Fitting a helical minibinder to a Thalassolituus toxin

A site that mixes hydrophobic side chains, charges and exposed backbone poses a chemical problem: a binder must cover the greasy parts without stranding polar groups away from water. The target here, a toxin from Thalassolituus or possibly one domain of it, presented such a surface to a 93-residue minibinder. Every structure and binding outcome below was computed, and none was measured.

Target sequence: MAHYSLTPAAQADLRHLKAYSDDRWGVRHTREYLMALRTSLQTLADNPGIGKHRPEVSASSYSFPFRRHVIYYLNADTGITIFAVLHKRMVPEKHLRSEV

Starting binder: MSEDEREFEELLRRMAERVRELERRARTPEERERAGRYRRGLDILLAGQLIAEGFEEVVKDSSPEERERAERAFRRMLRRQARRAIRAVLERR

Computed backbone of the complex, before any changes:
């Protein structure tokens, strides 16, 4: 079973999403959404080749759509590192590190 | 997209209806445990469906070579998830 980790920036993305969703739709809805997301992150870590390669961000960067968000990750030999989880309206934006 | 995908989506919809009914009617600890197993199986399949939806977007933007590799990985993932879901429903713990 491959593992995944989140950068501090990706953790902040998830905390913001949780706080916003709790406020708008309540704790139960948010819990279900985050459970589905966690299951999908593990599936993605186990099958990193299903994502879209994003060389414009960096050589080992990939993205994968999930519901209304896009997951951005680095694919390495030992697993994946998730570095952003952005709402689709913020994608395909020049916010990503590829613009530097 | 394919007839197989449409048939699978319909199967999931019917399974979800049945799981909700089992949960609603469960009264004994045994009935709740059984409903829980079916719920876990359903959640595994629904997560796979959500990945399938995202994958359709991925392949639309992919070259033929990228698509070929990604589709092989995706088929392996689907088979793995189906086995996990079946095991969740059938195996008591």

In the starting model, the binder's second helix laid I51, F55 and V58 against target F64, while binder E57 paired with target K88. From the third helix, M77 and R80 reached target N47. Each mutant was made from the best design so far, the incumbent, and compared with it.

Predicted binding strength for the L50Y mutant seemed level with the incumbent, which stayed. On the second helix, leucine had rested against target F66 and R67. Tyrosine kept both, reached target A36 and hydrogen-bonded to R67, but the added contacts brought no evident benefit.

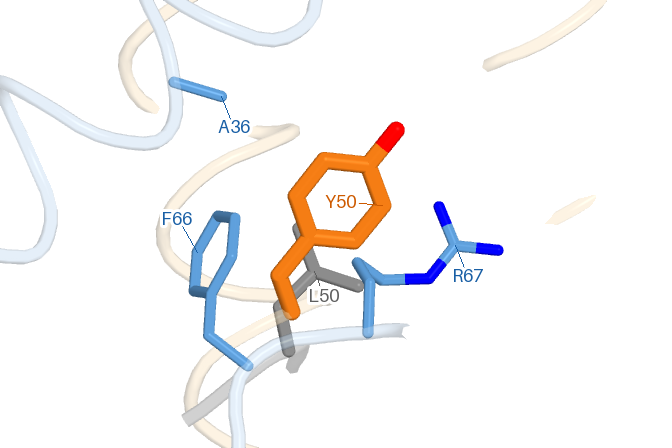
L50Y beside target A36, F66 and R67, with the old side chain gray, the new one orange and target residues blue. Only one of the repeated predictions is pictured each time, with dashes for its possible hydrogen bonds; the discussion ignores those that don't recur across predictions.

The affinity of the S62M and A70K double mutant was estimated to be higher than the incumbent's, and both mutations were carried forward. On the third helix, alanine had only grazed target G49 and I50, whereas the long lysine donated hydrogen bonds to the backbone of target G49 and G51. In the binder's loop, serine had brushed target K52, and methionine found no steady partner. Binder D61 also gained contact with target S98. This mutant alone could not divide the credit.

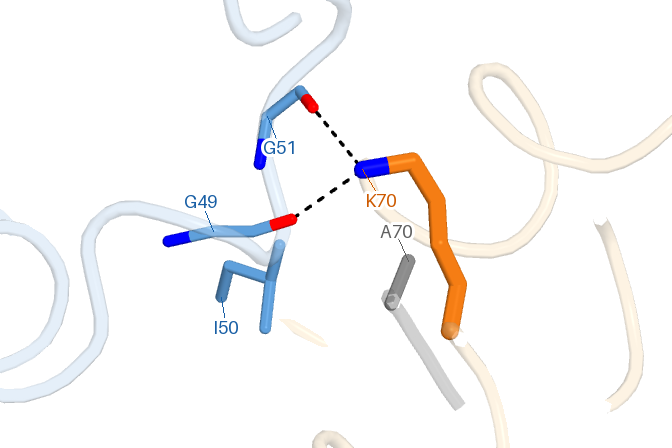
A70K beside target G49, I50 and G51.

For the G54I mutant, the predicted strength of binding shrank sharply. Glycine, on the second helix, had lightly touched target F64 and P65, and with isoleucine the complex could not be placed reliably. A side chain branching so near the backbone may have fitted poorly.

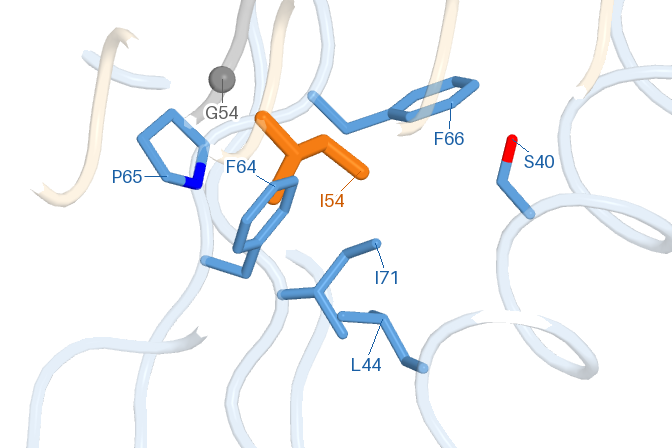
G54I laid onto the earlier design's pose, near target F64, P65 and F66.

It seemed from the prediction that L50Y, tried on the new incumbent, bound about as strongly as that design, so leucine stayed. Tyrosine again added target A36 to the contacts with F66 and R67, this time without the hydrogen bond.

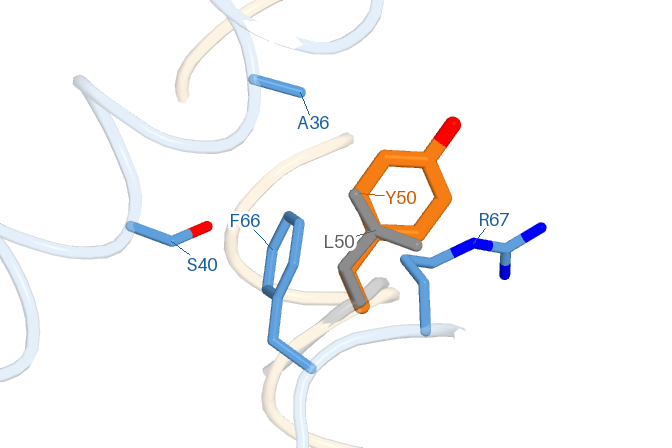
L50Y beside target A36, S40, F66 and R67.

Consider I51W, which was predicted to worsen binding greatly. This second-helix isoleucine had nestled against target S40, L44 and F64, while tryptophan gave no trustworthy bound arrangement. Its double ring was probably too large for the space.

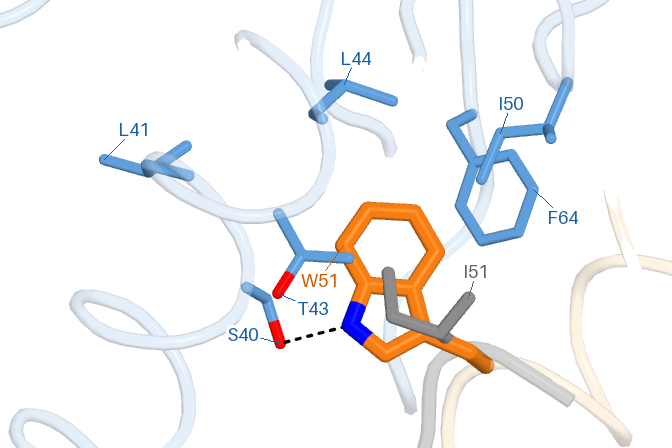
I51W among target S40, T43, L44, I50 and F64.

Computed binding strength for the K70A mutant seemed far lower than for the incumbent. Alanine lost the hydrogen bonds to the backbone of target G49 and G51 and made no lasting contact. Because binder M62 remained, this reversal isolated the lysine's value.

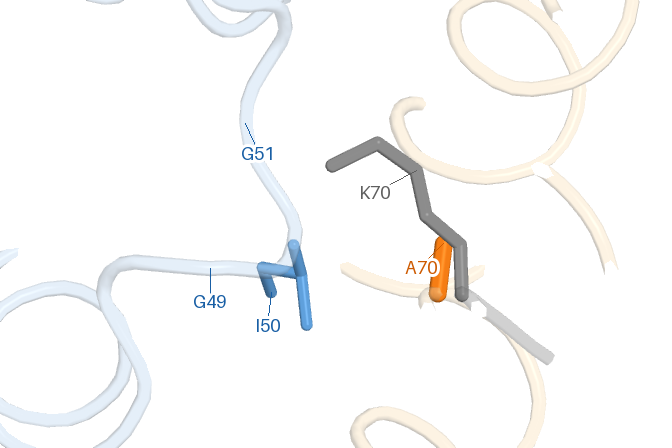
K70A beside target G49, I50 and G51.

The E57D mutant's affinity was estimated to be far lower than the incumbent's. On the second helix, aspartate still touched target P65, but its salt bridge went to target R97 instead of K88, and binder D61 lost target S98. The charge was unchanged, suggesting that the reach of glutamate's extra methylene mattered.

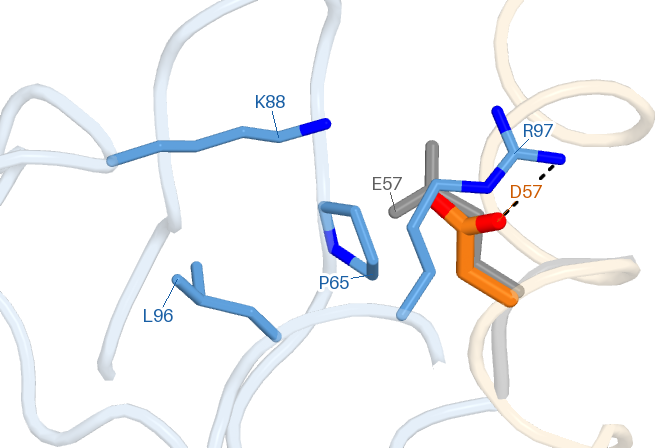
E57D with target P65, K88, L96 and R97.

For the A47F mutant, the modelled strength of binding fell steeply. Alanine, on the second helix, had sat against target T39 and S40, and phenylalanine added A36 and F66. Elsewhere, however, binder E53 lost its salt bridge to target R67, binder V58 left target P65, and binder Q81 lost its hydrogen bond to target T43. The ring may have wedged the surfaces apart.

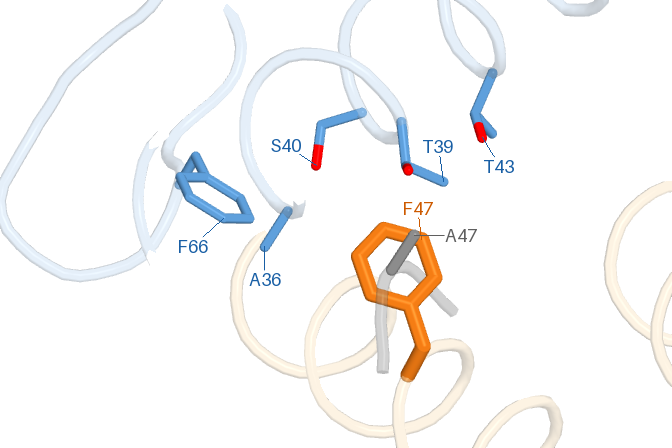
A47F among target A36, T39, S40, T43 and F66.

It seemed from the model that the A47G mutant bound more strongly, and it became the incumbent. Alanine's packing on target T39 and S40 gave way to a hydrogen bond between the glycine backbone and S40. Binder L50 gained target A36, and binder I51 gained target T43 and I50, although binder F55 and D61 lost target F64 and S98, respectively. Glycine usually costs helix stability, but here it plausibly allowed a closer approach.

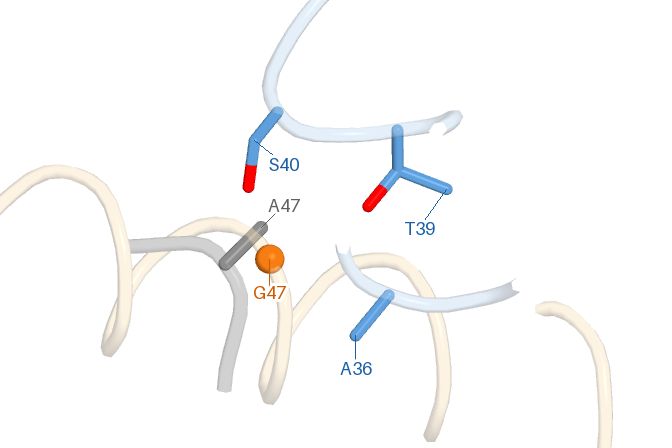
A47G beside target A36, T39 and S40.

Consider F74Y, which was expected to worsen binding. This third-helix phenylalanine had no steady target contact. Tyrosine merely skimmed target I50, and binder M77 lost target T43. These small shifts did not clearly explain the result.

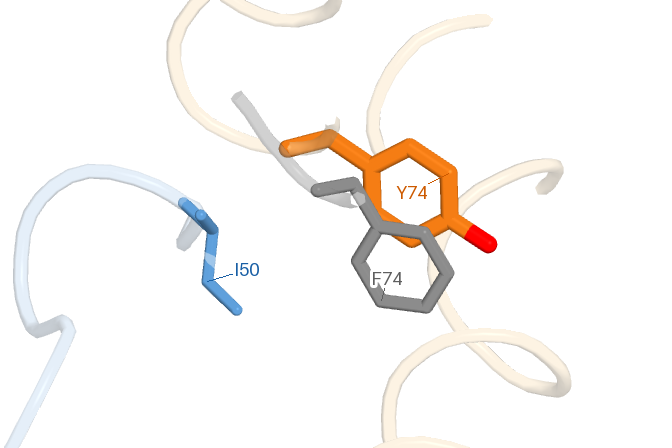
F74Y near target I50.

Predicted binding strength for the G47E mutant seemed far lower than for the incumbent. Glutamate leaned on target T39, but the backbone hydrogen bond to target S40 disappeared. Binder I51 and Q81 lost target I50 and T43, respectively, though binder M62 gained target K52. As with phenylalanine, there appeared to be too little room.

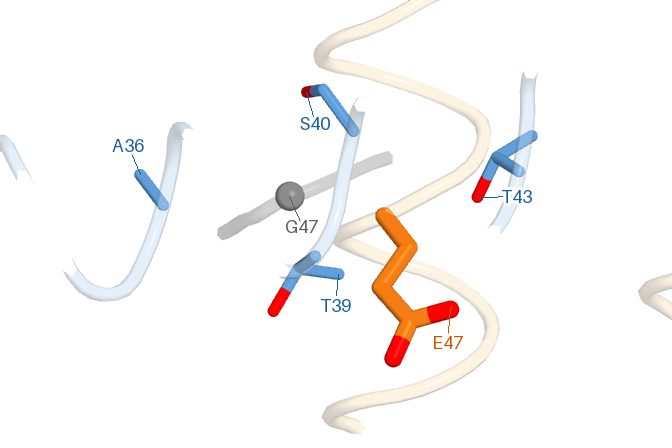
G47E beside target A36, T39, S40 and T43.

The G54E mutant's affinity was estimated to be higher than the incumbent's, and the mutation was kept. Where glycine had hardly reached the target, glutamate lay along target F64, P65 and F66 and hydrogen-bonded to the backbone of R67. Unlike isoleucine, it offered a slender stem and a polar tip, which likely suited this strand. Binder M62 gained target K52, while binder L50 lost target F66 and binder M77 and Q81 lost target T43.

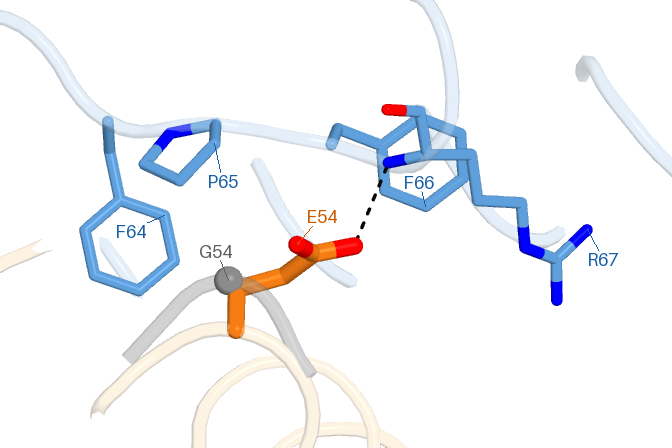
G54E along target F64, P65, F66 and R67.

For the M77Y mutant, the computed strength of binding shrank greatly. Methionine had lain against target N47, and tyrosine left the binder without a dependable placement. A rigid ring perhaps could not settle where the flexible chain had.

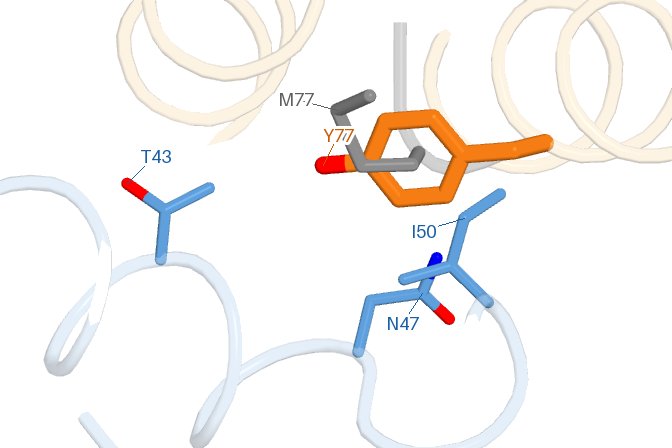
M77Y near target T43, N47 and I50.

It seemed from the prediction that the E54W mutant bound far less strongly than the incumbent. Tryptophan covered target F64 through R67 but gave up the hydrogen bond to the R67 backbone. More bulk apparently could not replace that polar match.

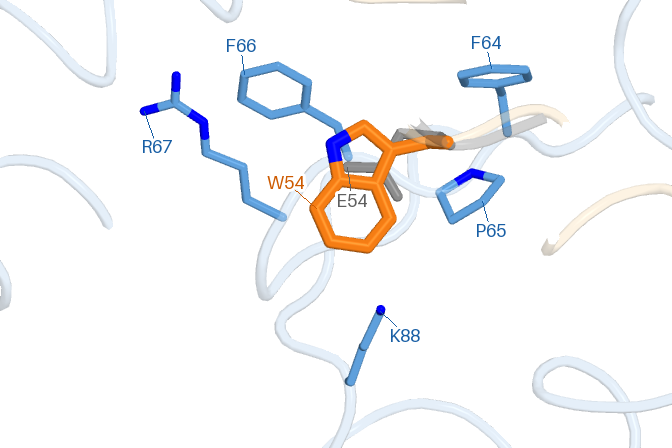
E54W with target F64, P65, F66, R67 and K88.

Consider E54H with K70S, which together were predicted to worsen binding. Histidine lay against target F64 through R67 and preserved the backbone hydrogen bond, while serine lost lysine's bonds to target G49 and G51. That loss was a plausible cause, given K70A, but neither mutation was tested alone.

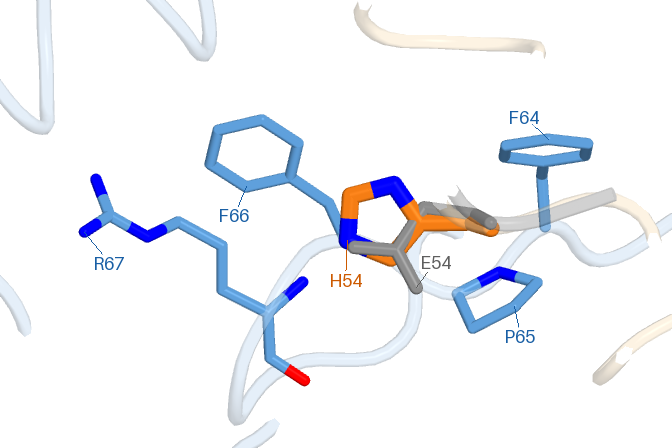
E54H along target F64, P65, F66 and R67.

Modelled binding strength for the M62S mutant seemed far lower than for the incumbent. Methionine had by now settled against target K52. Serine held no such contact, and binder K70 lost its bond to the backbone of target G49. The loop methionine may therefore have both supplied packing and helped position the lysine.

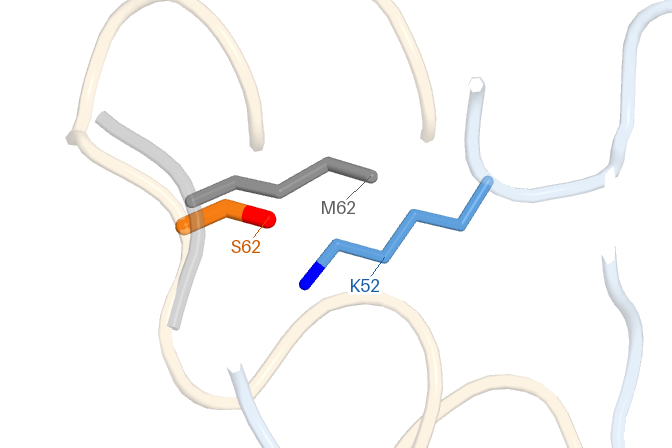
M62S near target K52.

The E54S mutant's affinity was estimated to be lower than the incumbent's. Serine kept target F64 and P65 but lost F66, and it bonded to the backbone of P65 instead of R67. A new salt bridge between binder E53 and target R67 apparently did not make up for the shorter reach.

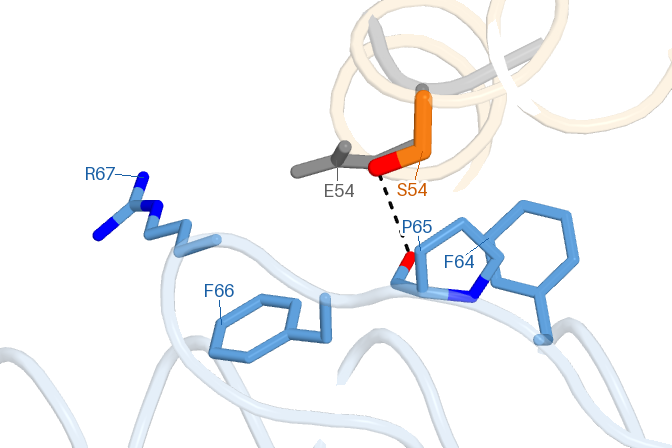
E54S along target F64, P65, F66 and R67.

The best design overall carried A47G, G54E, S62M and A70K. It was predicted to bind far better than the start, with a confidently modelled interface.

Final binder: MSEDEREFEELLRRMAERVRELERRARTPEERERAGRYRRGLDILLGGQLIAEEFEEVVKDMSPEERERKERAFRRMLRRQARRAIRAVLERR

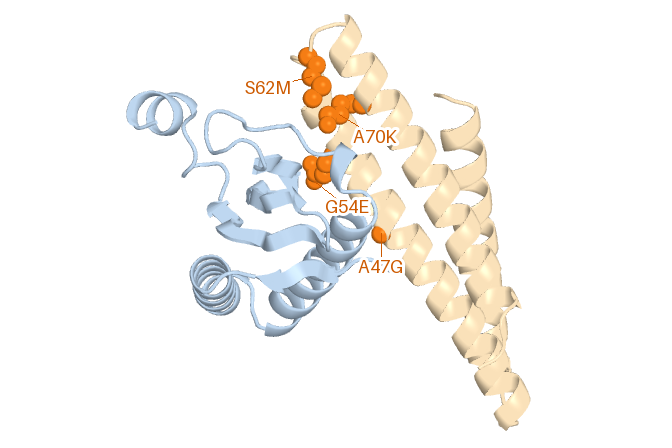
The final complex, with the target pale blue, the binder pale orange and side chains that differ from the start as orange spheres.

Against this target, the predictions favored a close-fitting second helix: glycine at binder position 47 beside target S40, isoleucine at 51 against target L44 and F64, glutamate at 54 reaching the backbone of target R67, and glutamate at 57 pairing with target K88. Beyond that helix, they favored methionine at 62 against target K52, lysine at 70 bonding to the backbone of target G49 and G51, and methionine at 77 against target N47. Binder R80 and R84 also engaged target D46, though neither was varied, and position 50 accepted leucine or tyrosine.

The predictions disfavored large side chains at binder position 47, the bulky aromatics tried at 51, 54 and 77, isoleucine at 54, tyrosine at 74, and shorter replacements at 54, 57, 62 and 70. They tended to reward side chains long enough to reach a particular partner without crowding the surfaces around it.